# Substitutions in an antibody Fv modelled against an ArnR1-like winged helix-turn-helix protein

The target is an ArnR1-like winged helix-turn-helix domain-containing protein.

Target sequence: MVVKRRSRLEVIMDIMFLIQSKGGKVKPTHILYGANLSHGVLKENLDFLISKDFIRRIGDDKRIFYEITKEGLSQINEFRRIQKFKNAFGID

Starting Fv, with heavy (H:) and light (L:) chains each numbered sequentially: VH: EVQLLESGGGLVQPGGSLRLSCAASGFTFDDYDMSWVRQAPGKGLEWVSAIDDDGSYTYYADSVKGRFTISRDNSKNTLYLQMNSLRAEDTAVYYCARDGFQPTKDSGLWGRGTLVTVSS VL: QSVLTQPPSVSAAPGQKVTISCSGSSSKTGNYVVSWYQQLPGTAPKLLIYDNDERASGIPDRFSGSKSGTSATLGITGLQTGDEADYYCGTWDVSRETFVFGGGTKLTVL

Folding the sequences together gives this model.
């Protein structure tokens, strides 16, 4: 069986698509198992996405959520547009 | 003391129902996702169901979908498994676990289990 | 039909090292995050390893985990007779939205 490891971009997009598919706001544990992440990889990528303002941390001390931002939604839309363009030319 | 204690097991006929309970103590119950895992006599572990910390999401193994319902009452620190339309292949020890979906450094707490026997 | 395959048994003498494999069956199993559980005879399972290679609280460092491609490995060094148990790997299967255990490995300490 051949296994292809996800790129950093694929992980980032899996997280963002997951948040979008859950209504734009999710708990950290849902990202953890829904995107196949270890706790360290989750922390790294959430910190990165926050630093780019693609997601934001919301909630209080007892309940933490991650919410996709307007800029994050824009990046999802750009990614989808790029995928449609690649598909039109038969490019992977 | 941090513990999970299952109850509600017993002997039941095929087609019958049982409700399992898991009483949690010594930790903040509503901080944790929870699961049920079963083990038929002489067999390996089979994951049955999980529920997130506030009950918003539930998941089931294919073998129990439509027959079993996981729930929790955070005000009583209790996890439940309602088992309907029981079959002989549901015979197992049922464990309550604090592992939920993916374990963490300190989440790996399991109860002693409660035996469910489905027999005519 | 397990997504995760383990050898049914392994054995080694006290003081030796043993490894237990856990192999995925699909191209996406390289993304799986594996945990390991010990079940001593007559007891409930206990978490050993999470996040592929992190030890749970209270687990001695003679237990280790690793993952390469679709294969995860539990290593146990300095074997003791008290390590004789069944060992399970487990992971969340995103596509099926279920947790899955491997079939288990019986460790005999001879």
């Amino acid at each position: 069986m051949v296994v292809k490891r996800r790129s950093r971009l694929e992980v980032i997009m899996d997280i963002m698509f997951l948040i979008q598919s859950k209504g734009g706001k999710v708990k950290p544990t849902h990202i953890l198992y829904g995107a196949n992440l270890s706790h360290g990889v989750l922390k790294e990528n959430l910190d990165f996405l926050i630093s780019k303002d693609f997601i934001r941390r919301i909630g209080d001390d007892k309940r933490i959520f991650y919410e996709i931002t307007k800029e994050g939604l824009s990046q999802i839309n750009e990614f989808r547009r790029i995928q449609k363009f690649k598909n039109a030319f038969g490019i992977d | 003391e941090v513990q999970l204690l299952e109850s509600g097991g017993g002997l039941v006929q095929p087609g019958g129902s049982l409700r399992l309970s898991c009483a949690a103590s010594g930790f903040t119950f509503d901080d944790y996702d929870m699961s049920w895992v079963r083990q038929a006599p002489g067999k390996g572990l089979e994951w049955v169901s999980a529920i997130d910390d506030d009950g918003s999401y539930t998941y089931y193994a294919d073998s129990v979908k439509g027959r079993f319902t996981i729930s929790r009452d955070n005000s009583k620190n209790t996890l439940y498994l309602q088992m309907n339309s029981l079959r002989a292949e549901d015979t197992a020890v049922y464990y309550c676990a604090r592992d939920g979906f993916q374990p963490t450094k300190d989440s790996g707490l399991w109860g002693r289990g409660t035996l469910v026997t489905v027999s005519s | 039909q397990s997504v995760l395959t383990q050898p049914p048994s392994v054995s080694a003498a006290p003081g030796q090292k043993v490894t237990i494999s856990c192999s995925g069956s699909s191209s996406k199993t390289g993304n799986y995050v594996v945990s390991w559980y010990q079940q001593l005879p007559g007891t409930a399972p206990k978490l050993l390893i999470y996040d592929n290679d992190e030890r749970a609280s209270g687990i001695p460092d003679r237990f280790s985990g690793s993952k390469s491609g679709t294969s995860a490995t539990l290593g146990i060094t300095g074997l003791q007779t008290g390590d004789e148990a069944d060992y399970y790997c487990g992971t969340w299967d995103v596509s099926r939205e279920t947790f899955v255990f491997g079939g288990g490995t019986k460790l005999t300490v001879l």

All structures and effects described here are computational predictions, evaluated at the binding interface rather than measured.

## H:K105D

H:K105D, a charge reversal in CDR-H3, is inferior by the score to the starting design, which remains the reference. Neither side chain makes a steady contact with the target, whose residues are written without a prefix. Elsewhere, H:Y59 trades its hydrogen bond to Y33 for bonding and packing with H30, and L:N31 replaces packing on N36 with a hydrogen bond from its own backbone. The cost is presumably indirect.

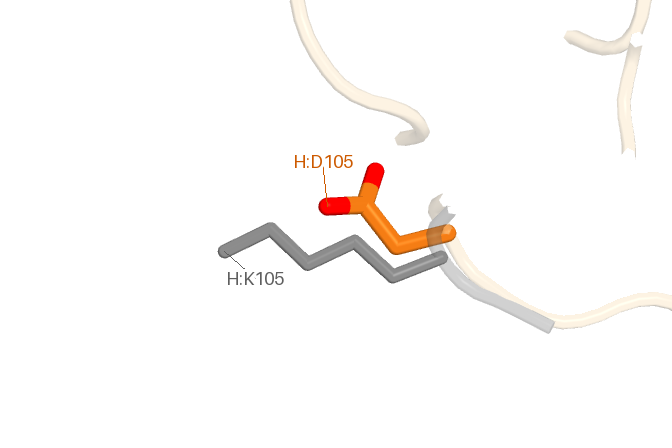
H:K105D with the old side chain in gray and the new in orange; target residues, blue in the close-ups, are too distant to be drawn. In every panel, a dashed line is a polar contact in that particular model; only those that persist from model to model count as bonds in the text.

## L:D51N

The predicted effect of L:D51N in CDR-L2 is strongly negative. In the reference, L:D51 lies against S38 and H39 and hydrogen-bonds to both the backbone and the side chain of H39. The mutant cannot be placed on the target with confidence. Asparagine has nearly the same shape as aspartate, which suggests that the carboxylate's charge or its ability to accept hydrogen bonds is what matters.

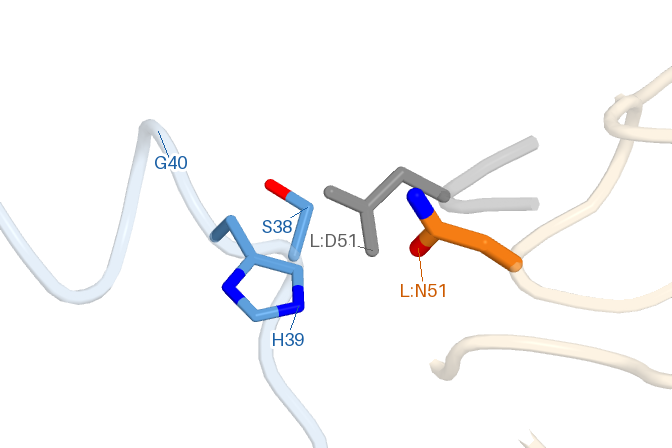
L:D51N beside target residues S38, H39 and G40.

## H:P103S

H:P103S in CDR-H3 is predicted to be deleterious. Proline and serine both only graze H39. The neighbouring H:Q102 loses its hydrogen bond to the L32 backbone, while L:N31 leaves N36 and bonds to the R6 backbone. Proline may help shape the loop, but these contacts do not establish the cause.

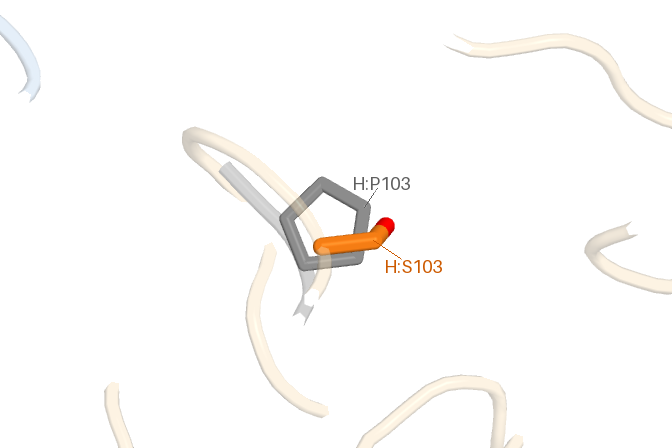
H:P103S, with no target residue near enough to be drawn.

## H:T104S

H:T104S, also in CDR-H3, is superior by the score and becomes the reference. Threonine packs against H39, whereas serine, a methyl group smaller, hardly reaches it. H:Q102 gives up its packing on Y33 and its hydrogen bond to the L32 backbone, and L:N31 no longer rests on N36. These losses do not explain the gain, although a smaller residue may let the loop settle more comfortably near H39.

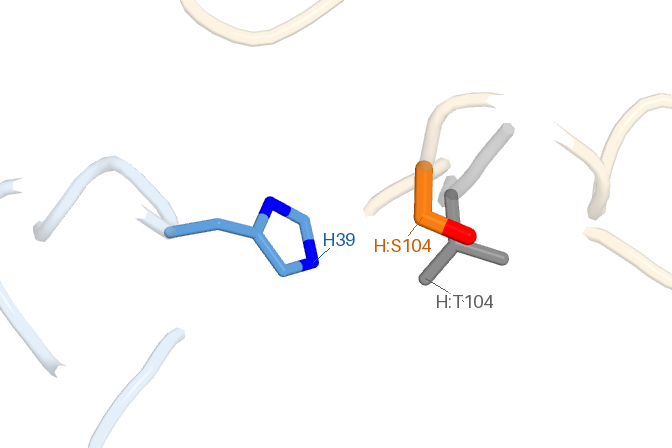
H:T104S next to target residue H39.

## L:G30P

L:G30P in CDR-L1 is predicted to be beneficial and is carried forward with H:T104S as the new reference. Glycine makes only marginal contact with V3, but the proline ring lies along V3, K4 and R5 in the target's N-terminal segment. The adjacent L:N31 also gains a hydrogen bond to the R6 backbone. Proline probably contributes both a nonpolar surface and a more rigid loop.

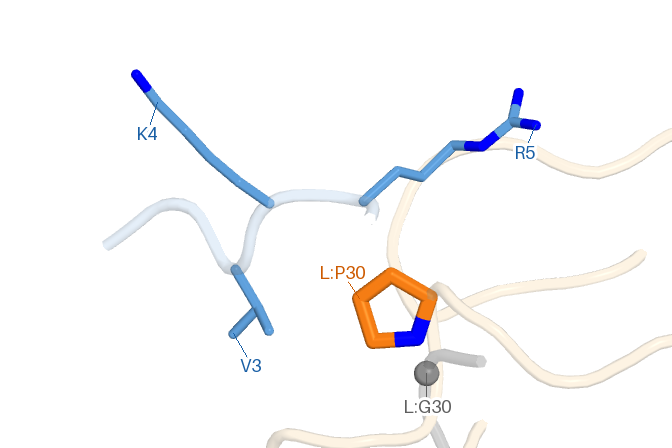
L:G30P alongside target residues V3, K4 and R5.

## L:P30E

For L:P30E, the predicted effect is negative. Glutamate still packs against V3, K4 and R5, but forms no salt bridge with the basic residues, and L:N31 loses its bond to the R6 backbone. Covering the same residues appears insufficient without the constraint of the proline ring.

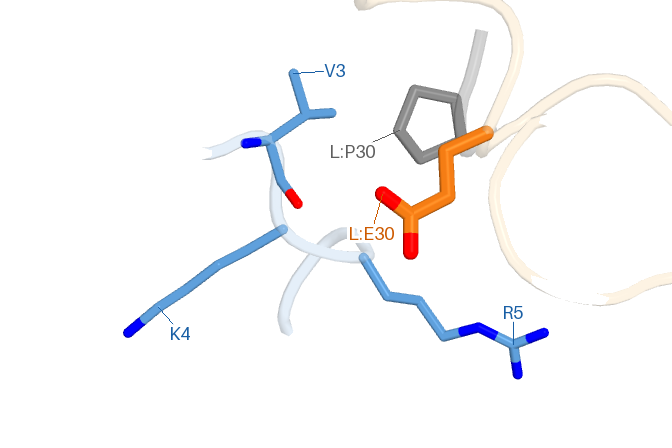
L:P30E with target residues V3, K4 and R5.

## H:Y59M

The CDR-H2 mutant H:Y59M is inferior to the reference by the score. Tyrosine both packs against Y33 and hydrogen-bonds to it, while methionine holds no consistent contact with the target. A flexible hydrophobic chain seems a poor replacement for a flat ring bearing a hydroxyl, although this mutant does not separate the value of those features.

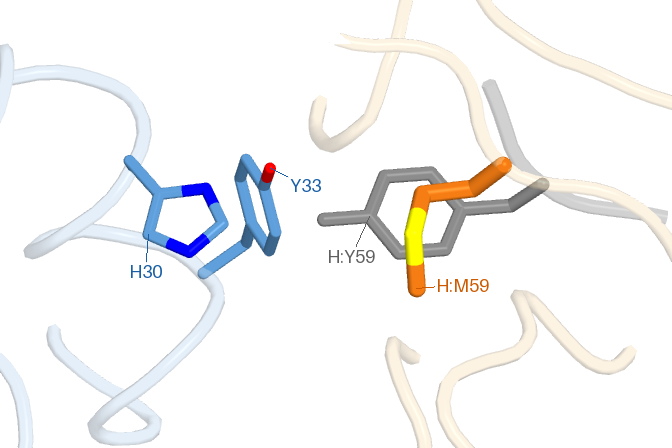
H:Y59M near target residues H30 and Y33.

## L:V33I

L:V33I in CDR-L1 is predicted to be neutral, and the reference keeps valine. Isoleucine preserves the packing on L37 and S38 and extends it to N36. Meanwhile, a hydrogen bond that the reference makes between the L:W92 backbone and N36 disappears. The site apparently accepts either branched aliphatic residue, with no net return on the extra carbon.

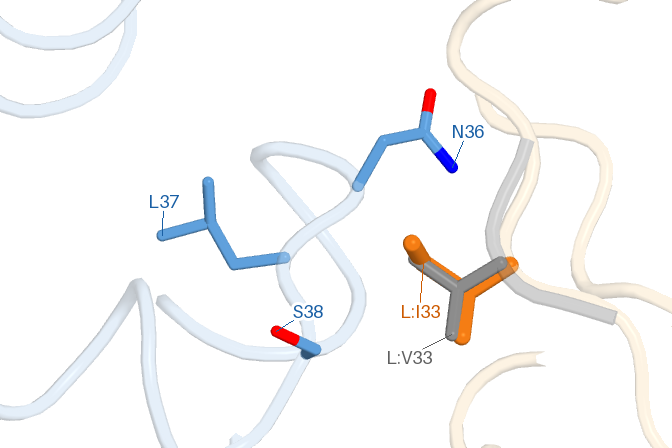
L:V33I against target residues N36, L37 and S38.

## L:P30F

L:P30F has a negative predicted effect. The proline's packing on V3, K4 and R5 is lost, and phenylalanine finds no stable contact of its own. N36 bonds to the backbone of L:N31 instead of that of L:W92. Together with the glycine and glutamate results, this points to proline's compact, constrained shape as more useful than hydrophobicity alone.

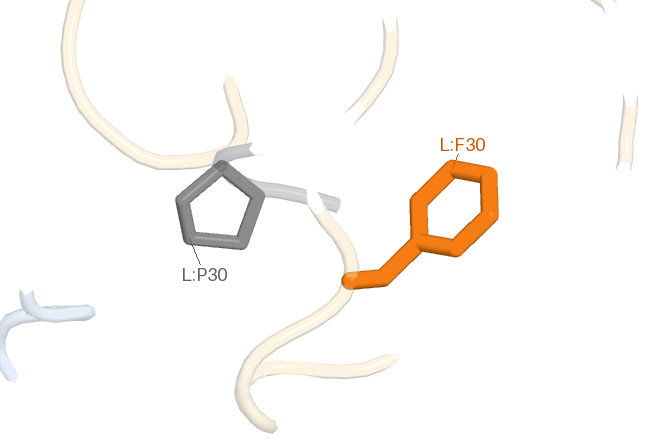
L:P30F, with the old binder superposed on the new pose and no target residue close enough to be drawn.

## H:Q102W

H:Q102W in CDR-H3 is far inferior by the score. In the current reference, glutamine packs on L32 and the residue hydrogen-bonds to the L37 backbone. Tryptophan retains these contacts and adds packing on Y33 and N36. However, L:P30 separates from K4 and R5, and the L:W92 backbone bond to N36 is lost. The bulky indole may gain local contact by displacing the target from the light chain.

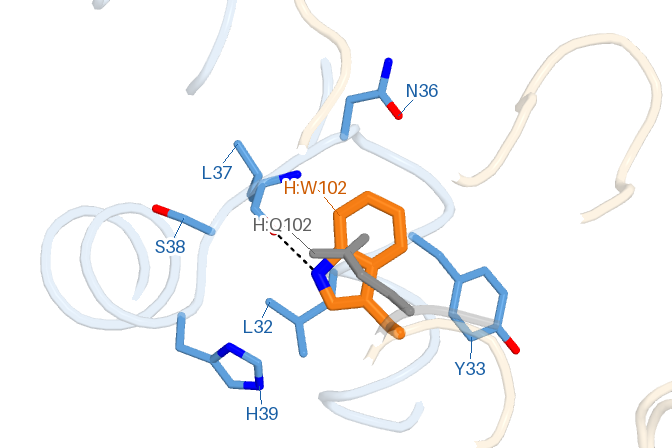
H:Q102W among target residues L32, Y33, N36, L37, S38 and H39.

## L:Y50Q

The framework substitution L:Y50Q is predicted to be strongly deleterious. Both tyrosine and glutamine merely brush H39. The L:W92 backbone bond to N36 is lost, but that also happens in the neutral L:V33I, so the contacts do not account for so large a drop. The tyrosine may support the local structure around its neighbour L:D51.

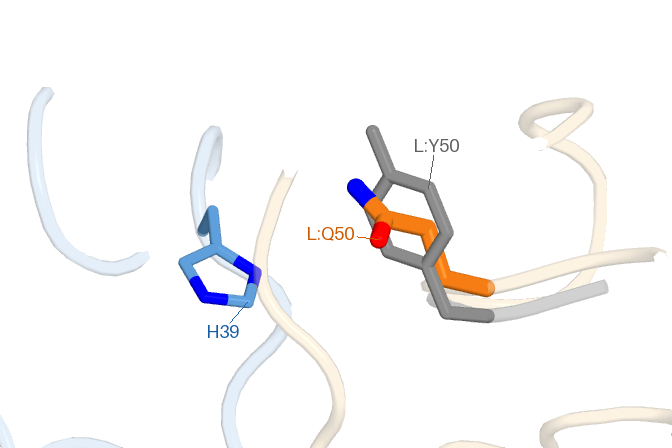
L:Y50Q close to target residue H39.

## L:Y50E

L:Y50E likewise has a large negative predicted effect. The tyrosine at the edge of H39 gives way to an acid directly beside L:D51, and no reliable model of the complex emerges. Charge repulsion could contribute, but uncharged glutamine also fares badly, making loss of the aromatic ring the more likely shared cause.

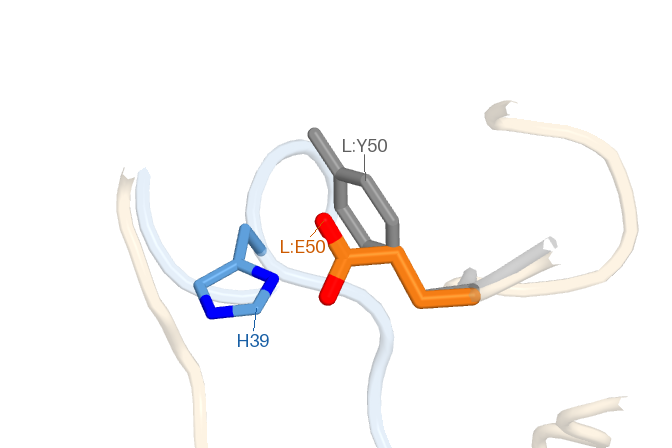
L:Y50E shown with target residue H39.

## H:F101W

By the score, H:F101W in CDR-H3 is inferior to the reference. Either ring packs against Y33, so the larger indole acquires no new partner, and the L:W92 backbone again releases N36. Phenylalanine may simply fit the available space better, though the contacts give no clear reason.

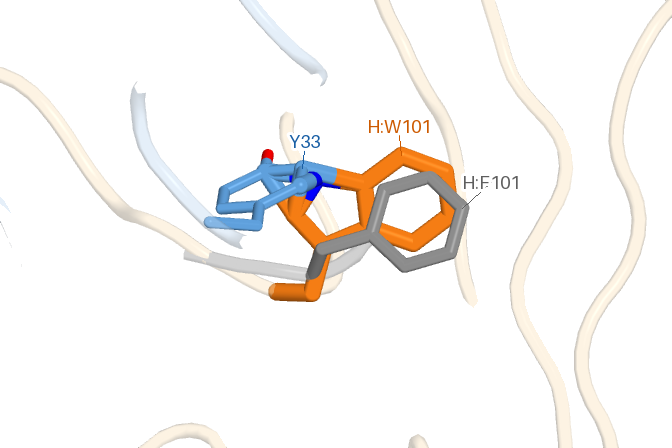
H:F101W against target residue Y33.

## H:Y57G

H:Y57G in CDR-H2 is predicted to be deleterious. Tyrosine packs against the helical target residue H30, and glycine leaves no lasting contact in its place. Uncovering H30 is the simplest explanation, and added loop flexibility may also play a part.

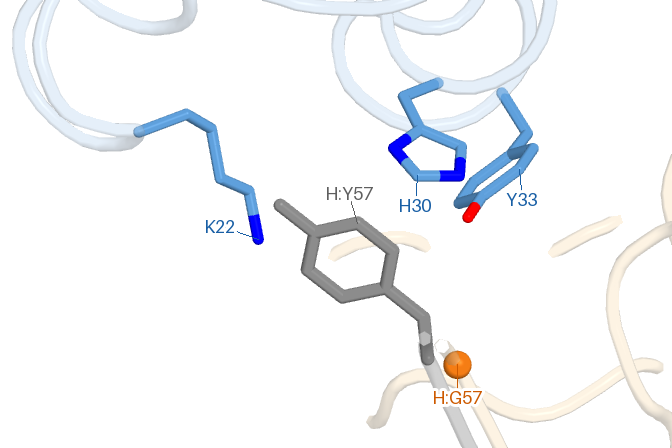
H:Y57G with target residues K22, H30 and Y33.

## L:N31Q

L:N31Q in CDR-L1 leaves the score essentially unchanged, and asparagine is retained. Asparagine packs on R6 and hydrogen-bonds to its side chain and backbone. The longer glutamine loses the backbone bond, keeps the other interactions and adds packing on N36. An amide of either length seems adequate for engaging the arginine.

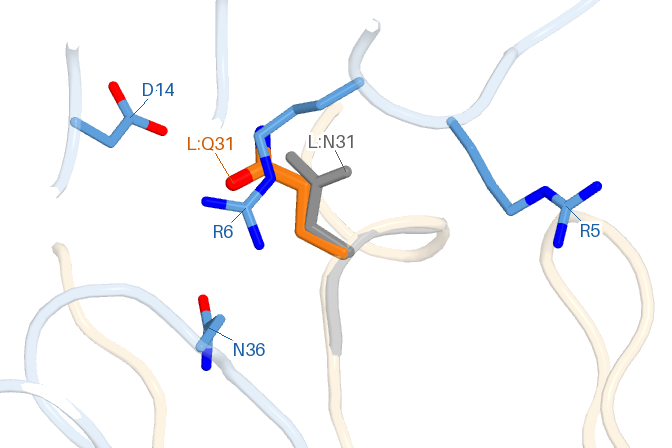
L:N31Q near target residues R5, R6, D14 and N36.

## L:N31G

The predicted effect of L:N31G is negative. The hydrogen bonds and packing with R6 vanish, leaving a bond from the glycine backbone to N36. L:T70 also loses contact with V3, and the L:W92 backbone no longer bonds to N36. The contrast with glutamine suggests that a side chain reaching R6 helps hold the target's N-terminal segment in place.

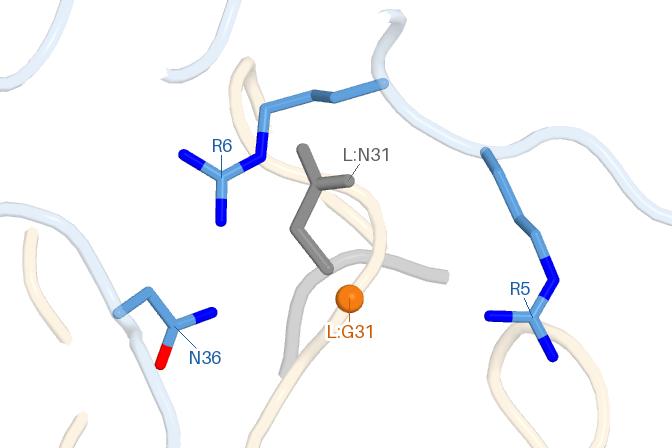
L:N31G beside target residues R5, R6 and N36.

## L:D51H

L:D51H is predicted to be strongly deleterious. It replaces the carboxylate that sits against S38 and hydrogen-bonds to H39 with a larger, mostly uncharged ring, and the mutant's position on the target becomes uncertain. Since the similarly shaped asparagine has the same outcome, loss of the carboxylate explains both results better than size does.

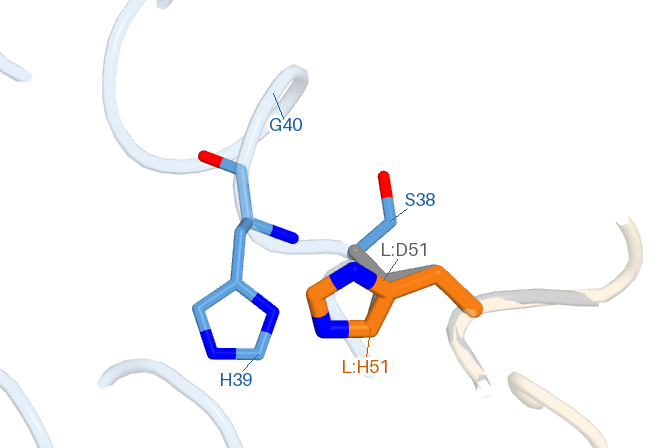
L:D51H superposed on the earlier design's pose, with target residues S38, H39 and G40.

## H:T104S + L:G30P

The best design overall is H:T104S + L:G30P. It is superior to the starting Fv by the score, and its interface is predicted with moderate confidence.

Final sequence: VH: EVQLLESGGGLVQPGGSLRLSCAASGFTFDDYDMSWVRQAPGKGLEWVSAIDDDGSYTYYADSVKGRFTISRDNSKNTLYLQMNSLRAEDTAVYYCARDGFQPSKDSGLWGRGTLVTVSS VL: QSVLTQPPSVSAAPGQKVTISCSGSSSKTPNYVVSWYQQLPGTAPKLLIYDNDERASGIPDRFSGSKSGTSATLGITGLQTGDEADYYCGTWDVSRETFVFGGGTKLTVL

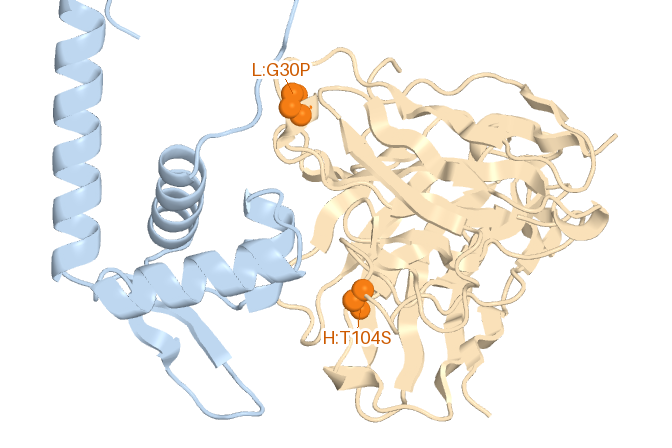
The whole final complex, with the target in pale blue, the binder in pale orange and the side chains that differ from the start as orange spheres.

## What the predictions favor against this target

Near S38 and H39, the predictions strongly favor aspartate at L:51 and tyrosine at L:50, although the tyrosine makes little direct contact. Serine is preferred to threonine at H:104. Along the target's N-terminal segment, they favor proline at L:30 against V3, K4 and R5, and an amide side chain at L:31 to engage R6. Valine or isoleucine at L:33 covers L37 and S38.

The helical residues H30 and Y33 are best met by aromatic rings: H:Y57 on H30, and H:Y59 and H:F101 on Y33. Beside L32, glutamine at H:102 is much preferred to tryptophan. The modelled interface also includes salt bridges from H:D52, H:D53 and H:D54 to K27, packing of L:W92 on Y33 and packing of L:V94 on G34 and N36, but no substitution tests these positions.

The predictions disfavor removing the L:51 carboxylate or the contacting side chains at H:57 and L:31, and placing tryptophan at H:101 or H:102. They also disfavor new acids at L:30, L:50 and H:105, despite the target's many basic residues. Additional contacts do not reliably improve a design, and residues with little or no contact, such as L:Y50, H:P103 and H:K105, can still be costly to replace.